# An antibody Fv against ribosome-binding factor A

The target was ribosome-binding factor A from Entomospira.

Target sequence: MNTRRQQRLASTIEQTIMLAISQGEIKDPRVKSEIVITEIDLARDMSQVKVYVGSYLSKDELERAVEGLNSASGLMRSILGRVLQTKQTPRPIFIMDERLKEGFYLGKKIVQANRAAGITEEDVKKAQAEGFGQE

Starting Fv (chains H: and L:, each numbered sequentially): VH: QVQLQESGAELVRPGASVKLSCKASGYTITDYAMNWVKQRPGQGLEWIGNIYYYRGYINYNQKFKDKATLTVDKSSNTAYIQLSSPTSEDSAVYYCTRADVLSEYWGQGTTLTVSA VL: DIQLTQSPALMSASPGEKVTMTCSASSSQYQPYWYQQKPRSSPKPWIYLTPFLTSGVPARFSGSGSGTSYSLTISSMEAEDAATYYCQQSRKRAYTFGGGTKLELK

The predicted pose of the binder on its target:
């Protein structure tokens, strides 16, 4: 797989995962829609994809969200399998971005990810104020 | 097999409130957001809003916030759209569609005619 | 607020012709979805997260694009392809549809 194709696949994986989270397909209540992907590391052999996540949530809330995402890894792999149309579907592994809370860097990645998803800074502020996971 | 079955065509007088239904089968309706989409004759698609029972949210397109009320009945696995004070501008086909990554499931549409 | 502009609004093609229609967004977006709609029918999912074809869509269809500009292409027009095509993008769970491109058989 050449570098250009691998980059396009990683972008598709990122957008698929973000859309599944934002649309509520992941039922685990620890998984909040404020989560953003800060980095994708797709294995060249397509065996796995490391998905680094950040958020405006507290460190404890983000850690719980990562646990929820990994608990739903099988569902997420199934969604990826329907989207990617490749011979092998990578297994997603969700990792808390430990460079987190370096506000400038994380803020820049969140703004970039939100812009790609059409999410504005105003939208993020509203979501933080409204809360998610209500019954 | 996921299917969305909408109610039959409706003819109403102006001002007489109307409630259209979308019955889900093959999944539990409360587990996904349900979108509603309007299409007037010869016109494009307009998003009205969505409702997600599990997460407890309802979002409306600003254009429809005073026109449409979205609800879900868990016991009948059915989503509803109620239109207040219908006018001829509300005559349209109304679709329900389940929010998911593939966007595969659409109802067949319900034609609403508001008589002059 | 994302606005999606499709062009052309109306086009015709003879059997065998290559067809290209576009969808432009007012800002960066997810890769758009595309729907095919024939008269008196509900919209049918056609392309998801451009460029991926929905199951059962003929291989003559393709999607492409990046950033704010995307397109749907039919490599060789067939009579059954005459329909209206809509692009769609979601933001904060809200959907935005383009105005549609009506494709007629010449």
């Amino acid at each position: 797989m050449n570098t250009r194709r691998q980059q396009r696949l990683a972008s598709t994986i990122e957008q698929t995962i973000m859309l599944a989270i934002s649309q509520g397909e992941i039922k685990d209540p620890r998984v909040k829609s404020e989560i953003v992907i800060t980095e994708i590391d797709l294995a060249r052999d397509m065996s796995q994809v490391k998905v680094y996540v950040g958020s405006y949530l507290s460190k404890d809330e983000l850690e719980r969200a990562v646990e929820g995402l990994n608990s739903a890894s099988g569902l997420m792999r199934s969604i990826l399998g329907r989207v990617l149309q490749t011979k092998q579907t990578p297994r997603p592994i969700f990792i808390m971005d430990e460079r987190l809370k370096e506000g400038f860097y994380l803020g820049k990645k969140i703004v970039q990810a939100n812009r790609a998803a059409g999410i504005t800074e105003e939208d993020v502020k509203k979501a933080q104020a409204e809360g998610f996971g209500q019954e | 097999q996921v299917q969305l079955q909408e109610s039959g065509a409706e003819l109403v007088r102006p001002g007489a409130s109307v409630k259209l239904s979308c019955k889900a089968s093959g999944y539990t309706i409360t587990d996904y957001a349900m979108n509603w989409v309007k299409q007037r004759p010869g016109q494009g698609l307009e998003w009205i809003g969505n409702i997600y029972y599990y997460r407890g949210y309802i979002n409306y397109n600003q254009k429809f916030k005073d026109k449409a009320t979205l609800t879900v009945d868990k016991s009948s696995n059915t989503a509803y759209i109620q239109l207040s004070s219908p006018t001829s501008e509300d005559s349209a086909v109304y679709y329900c569609t389940r929010a998911d990554v593939l966007s595969e499931y659409w109802g067949q549409g319900t034609t609403l005619t508001v008589s002059a | 607020d994302i606005q999606l502009t499709q062009s052309p609004a109306l086009m015709s093609a003879s059997p065998g012709e290559k067809v290209t229609m576009t969808c432009s967004a007012s800002s960066s977006q997810y890769q758009p979805y595309w729907y095919q709609q024939k008269p008196r029918s509900s919209p049918k999912p056609w392309i998801y997260l451009t460029p991926f074809l929905t199951s059962g869509v003929p291989a003559r269809f393709s999607g492409s694009g990046s950033g704010t500009s995307y397109s749907l292409t039919i490599s060789s027009m067939e009579a059954e392809d005459a329909a209206t095509y809509y692009c769609q993008q979601s933001r904060k769970r809200a959907y935005t549809f383009g105005g549609g491109t009506k494709l007629e058989l010449k």

All structures and binding changes described here came from computation, not experiment.

## CDR-H2 and the light-chain loops

Trial 1 introduced H:p.Arg55Met in CDR-H2, and predicted binding was weaker. Neither the starting design nor this variant could be placed reliably on the target, so the cost of losing the charged side chain had no structural explanation.

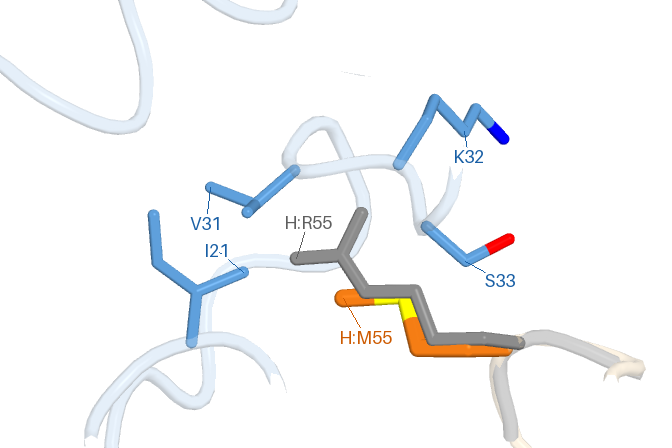
H:p.Arg55Met near target Ile21, Val31, Lys32 and Ser33, with the old binder laid onto the new pose (old side chain gray, new orange, target blue). These views use one predicted model apiece and draw its polar contacts as dashes; only those that persist from model to model count as bonds in the text.

Trial 2 combined L:p.Leu53Phe + L:p.Tyr95Asn, in CDR-L2 and CDR-L3, and gave a poorer predicted binder. The pose remained uncertain, and neither mutation could be singled out.

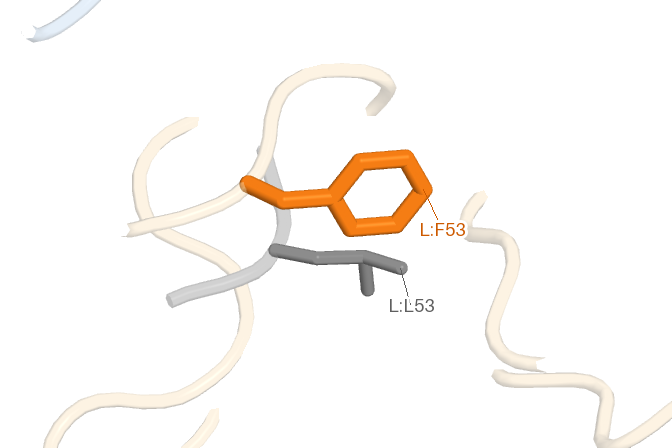
L:p.Leu53Phe, with no target residue near enough to draw.

In trial 3, L:p.Ala94Leu in CDR-L3 was predicted to be beneficial, and this variant replaced the starting design as the incumbent. A credible pose emerged, yet L:Leu94 made no consistent contact with the target. The larger side chain may have acted indirectly, perhaps by shaping its loop.

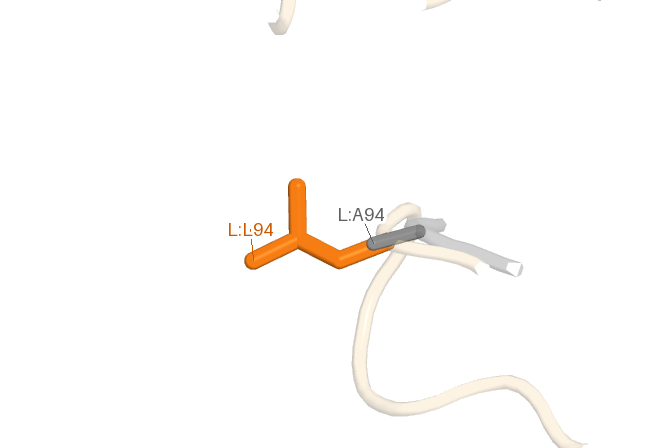
L:p.Ala94Leu, with no target residue within drawing range.

## CDR-H3 and the surrounding loops

Trial 4 tested H:p.Asp100Ser in CDR-H3, which was inferior by the score. H:Asp100 had only grazed target Gln23 and Glu25, but with serine the pose became unreliable. Such light contacts did not account for the loss.

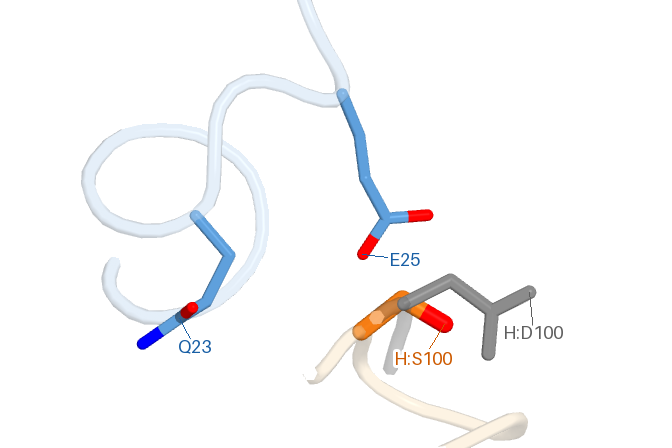
H:p.Asp100Ser beside target Gln23 and Glu25.

With H:p.Val101Leu + H:p.Glu104Gln, both in CDR-H3, predicted affinity in trial 5 was far lower. H:Val101 had rested against target Thr16, Leu19 and Ala20, with backbone hydrogen bonding to Gln23 and Glu25, while H:Glu104 had formed a salt bridge with target Arg82. The variant had no dependable pose. Leucine may have crowded a surface suited to valine, and neutral glutamine could not keep an ion pair, but the two effects were not separated.

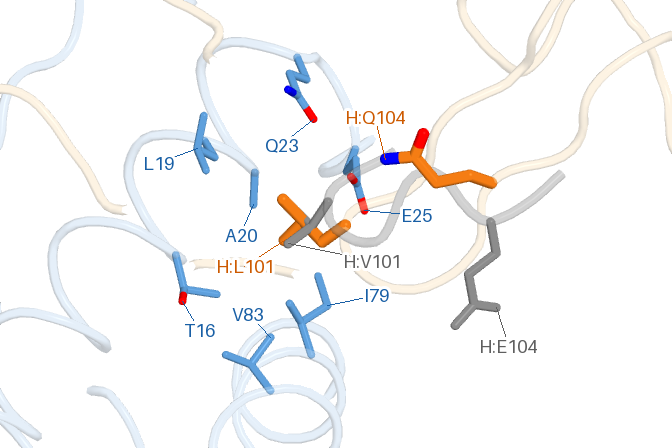
H:p.Val101Leu + H:p.Glu104Gln with target Thr16, Leu19, Ala20, Gln23, Glu25, Ile79 and Val83.

Trial 6 returned to CDR-H3 with H:p.Asp100Asn, and predicted binding was weaker. Asparagine nearly matches aspartate in shape but lacks its charge, and the marginal contact with target Gln23 and Glu25 gave way to an uncertain pose. As with serine, this hinted that the carboxylate had some role beyond touching the target.

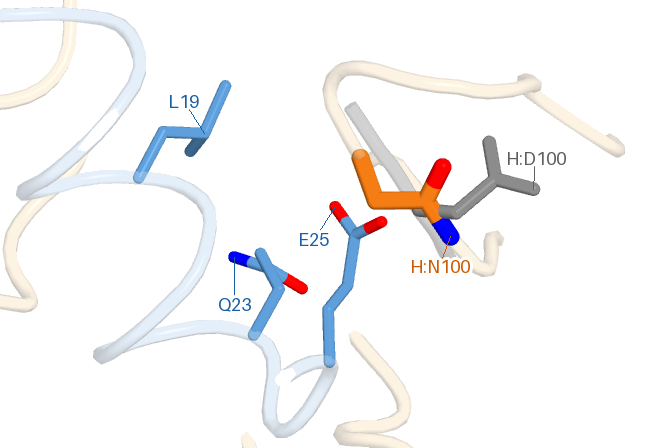
H:p.Asp100Asn near target Leu19, Gln23 and Glu25.

Trial 7 paired H:p.Asp31Asn + L:p.Tyr33Leu, in CDR-H1 and CDR-L1, producing a much poorer predicted binder. H:Asp31 had lain against target Lys27 and hydrogen-bonded to it through its backbone, and L:Tyr33 had covered target Leu19. No trustworthy pose remained. Losing a negative charge beside lysine or an aromatic face over leucine could each have contributed.

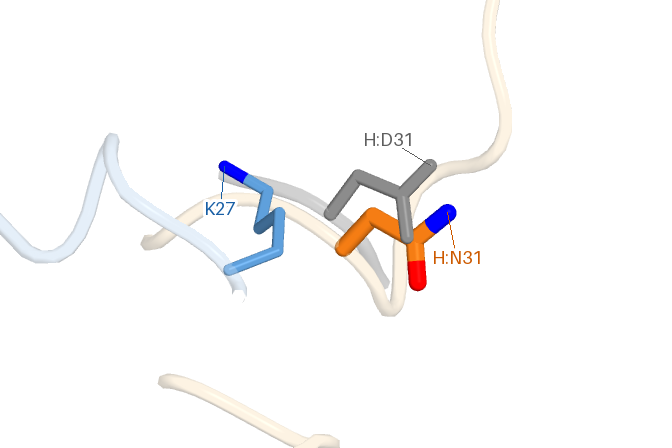
H:p.Asp31Asn beside target Lys27, with the variant laid onto the earlier design's pose.

In trial 8, H:p.Arg55Phe + L:p.Phe52Ser, in CDR-H2 and CDR-L2, was predicted to be strongly deleterious. H:Arg55 had donated hydrogen bonds to the backbone of target Ile26 and Val31, and L:Phe52 had leaned on target Thr12. The variant could not be positioned with confidence. Phenylalanine, like the earlier methionine, lacks arginine's side-chain donors, while serine offers little packing surface, so either change might have been costly.

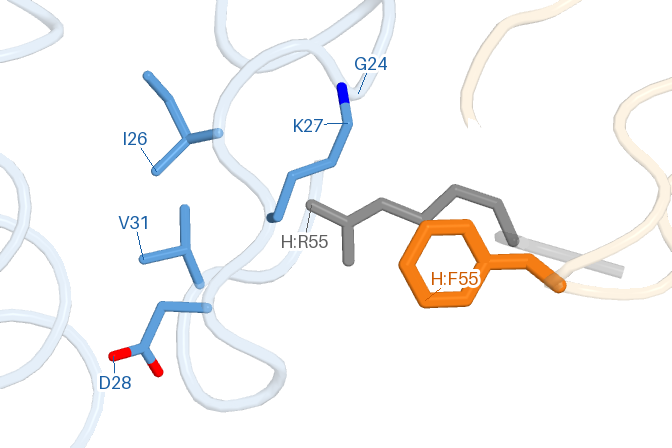
H:p.Arg55Phe with target Gly24, Ile26, Lys27, Asp28 and Val31, the variant overlaid on the earlier design's pose.

## CDR-L3, CDR-L2 and the heavy-chain loops

Trial 9 introduced H:p.Tyr53Ser + L:p.Lys92Gly, in CDR-H2 and CDR-L3. Predicted affinity was higher, and both mutations joined the incumbent. Heavy-chain position 53 made no lasting target contact with either residue. L:Lys92 had merely brushed target Ser22, Ala117 and Gly118, whereas the backbone of L:Gly92 hydrogen-bonded to Ser22 and to the backbone of Ala117. Removing the side chain may have let the loop approach more closely, although glycine was not tested alone.

Elsewhere, L:Tyr30 gained packing against target Gln15, and L:Gln31 gained hydrogen bonds to target Thr12 and Gln15. The salt bridge between H:Glu104 and target Arg82 disappeared, suggesting that it was dispensable.

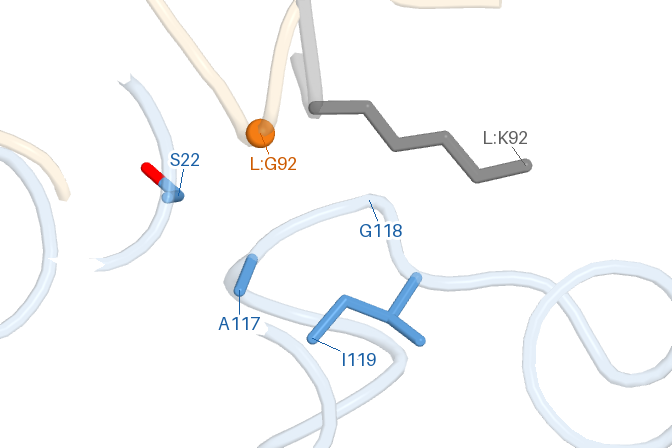
L:p.Lys92Gly among target Ser22, Ala117, Gly118 and Ile119.

Trial 10, H:p.Ala99Pro + L:p.Phe52Lys in CDR-H3 and CDR-L2, was far inferior by the score. H:Ala99 had lightly touched target Gln23, and L:Phe52 had packed against target Thr12 and Leu84. The variant's placement was unreliable. Proline restricts the backbone and removes its amide hydrogen, while lysine puts a charge where a nonpolar ring had fitted. Both replacements of L:Phe52 had now accompanied large losses, though always with a second mutation.

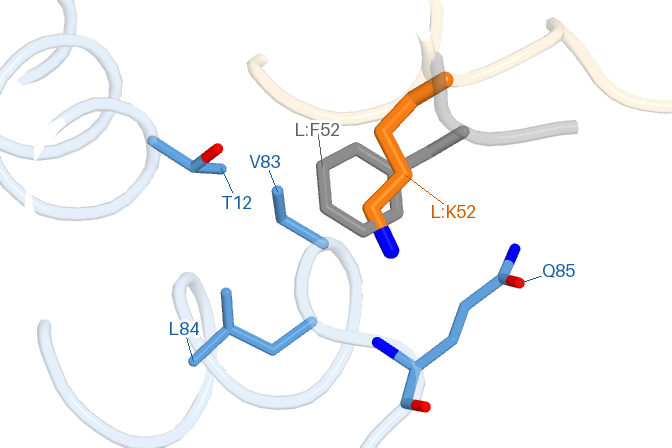
L:p.Phe52Lys with target Thr12, Val83, Leu84 and Gln85.

For H:p.Tyr32Arg + H:p.Asp100Thr, in CDR-H1 and CDR-H3, trial 11 predicted weaker binding. H:Arg32 retained tyrosine's packing against target Glu25 but brought a positive charge close to target Lys27, a plausible source of repulsion. H:Thr100 sat against Glu25, which aspartate had only skimmed.

The pose shifted. H:Ala33 and H:Asn35 gained hydrogen bonds to target Gln23, but H:Arg55 lost its bonds to the target backbone at Ile26 and Val31, and L:Gln31 lost its packing against target Gln15. The new contacts apparently did not compensate.

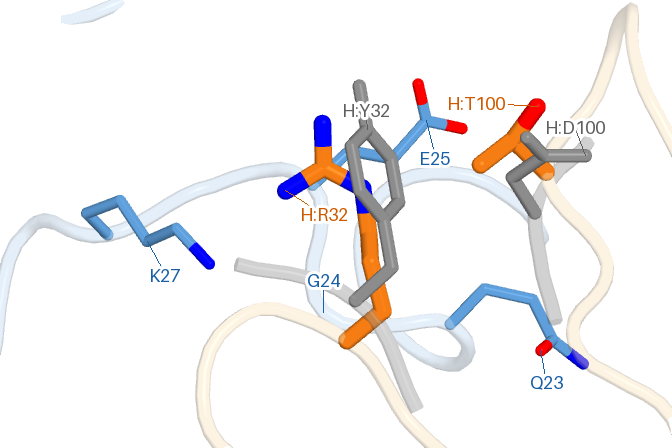
H:p.Tyr32Arg + H:p.Asp100Thr near target Gln23, Gly24, Glu25 and Lys27.

Trial 12 made the single CDR-L3 mutation L:p.Arg91Tyr, and predicted affinity was much lower. L:Arg91 had lain against target Ala116, and with tyrosine no convincing pose was found. A rigid ring may have fitted poorly in place of a flexible, charged chain, but that small contact hardly explained so large a loss.

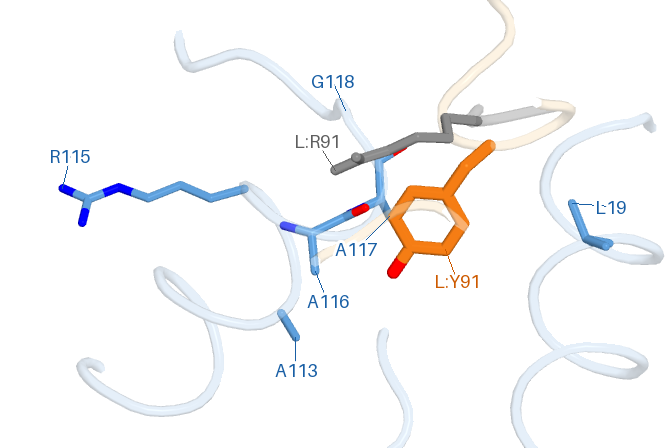
L:p.Arg91Tyr with target Leu19, Ala113 and Arg115 to Gly118, the variant laid onto the earlier design's pose.

Trial 13 combined H:p.Leu102Asn + L:p.Tyr95Lys, in CDR-H3 and CDR-L3. This was a far better predicted binder, and it became the incumbent. H:Leu102 had simply packed against target Arg82, whereas H:Asn102 hydrogen-bonded to it and contacted target Val83. L:Tyr95 had scarcely reached target Gln23, but L:Lys95 formed a hydrogen bond with it.

Both replacements thus gave polar target side chains a complementary partner, a likely reason for the gain, though their shares were unresolved. In addition, H:Tyr32 settled against target Gly24, and H:Ala33 gained packing and a backbone-to-backbone hydrogen bond with target Gln23.

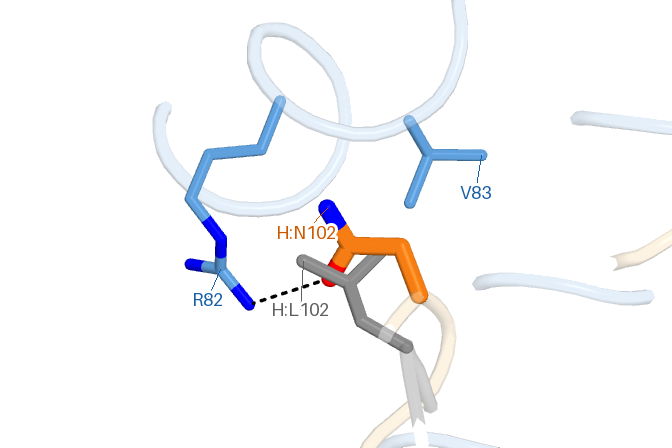
H:p.Leu102Asn beside target Arg82 and Val83.

In trial 14, H:p.Asp100Thr alone was predicted to be deleterious. H:Asp100 in CDR-H3 now packed against target Glu25 despite their like charges, and threonine kept the packing without the repulsion. However, the pose moved: H:Tyr32 lost contact with target Gly24 and Lys27, and H:Tyr57 lost its hydrogen bond to the backbone of target Ser22. Since serine and asparagine had also fared worse, aspartate may have helped hold the loop in a favorable arrangement.

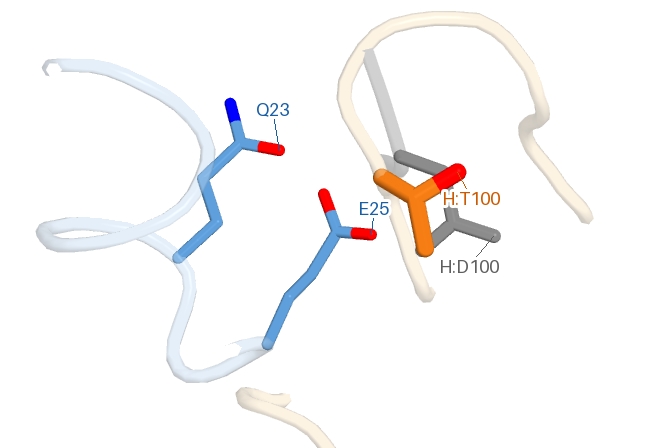
H:p.Asp100Thr beside target Gln23 and Glu25.

## The whole interface

The best design came from trial 13 and carried H:p.Tyr53Ser + H:p.Leu102Asn + L:p.Lys92Gly + L:p.Ala94Leu + L:p.Tyr95Lys. It was far superior to the start by the score, with a confidently modelled interface.

Final Fv: VH: QVQLQESGAELVRPGASVKLSCKASGYTITDYAMNWVKQRPGQGLEWIGNIYSYRGYINYNQKFKDKATLTVDKSSNTAYIQLSSPTSEDSAVYYCTRADVNSEYWGQGTTLTVSA VL: DIQLTQSPALMSASPGEKVTMTCSASSSQYQPYWYQQKPRSSPKPWIYLTPFLTSGVPARFSGSGSGTSYSLTISSMEAEDAATYYCQQSRGRLKTFGGGTKLELK

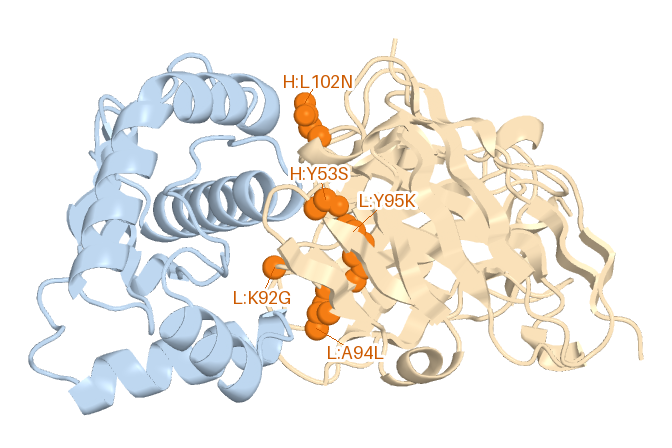
The final complex, with the target pale blue, the binder pale orange and side chains differing from the start as orange spheres.

On the target's helices, the predictions favored compact nonpolar packing from H:Val101 against Thr16, Leu19, Ala20 and Val83. Aromatic rings flanked it, with L:Tyr33 on target Leu19, L:Phe52 on Thr12, Leu84 and Gln85, and framework L:Tyr48 on Val83. Polar target residues suited hydrogen-bonding partners: L:Gln31 for Ser11, Thr12 and Gln15, H:Asn102 for Arg82, and L:Lys95 plus the backbones of H:Ala33 and H:Ala99 for Gln23. The backbone of L:Gly92, unencumbered by a side chain, met target Ser22.

Along the target loop from Gly24 to Glu34, the models favored aromatic packing from H:Tyr32 and H:Tyr54, hydrogen bonds from H:Arg55 to exposed backbone, and a salt bridge from L:Arg93 to Glu34.

The predictions argued against neutral replacements for H:Asp100, despite its acidic neighbor, and against tyrosine in place of L:Arg91. Less certainly, because the evidence came largely from paired mutations, they disfavored enlarging H:Val101, removing the rings of L:Tyr33 or L:Phe52, giving up the donors of H:Arg55, and placing a positive charge beside target Lys27.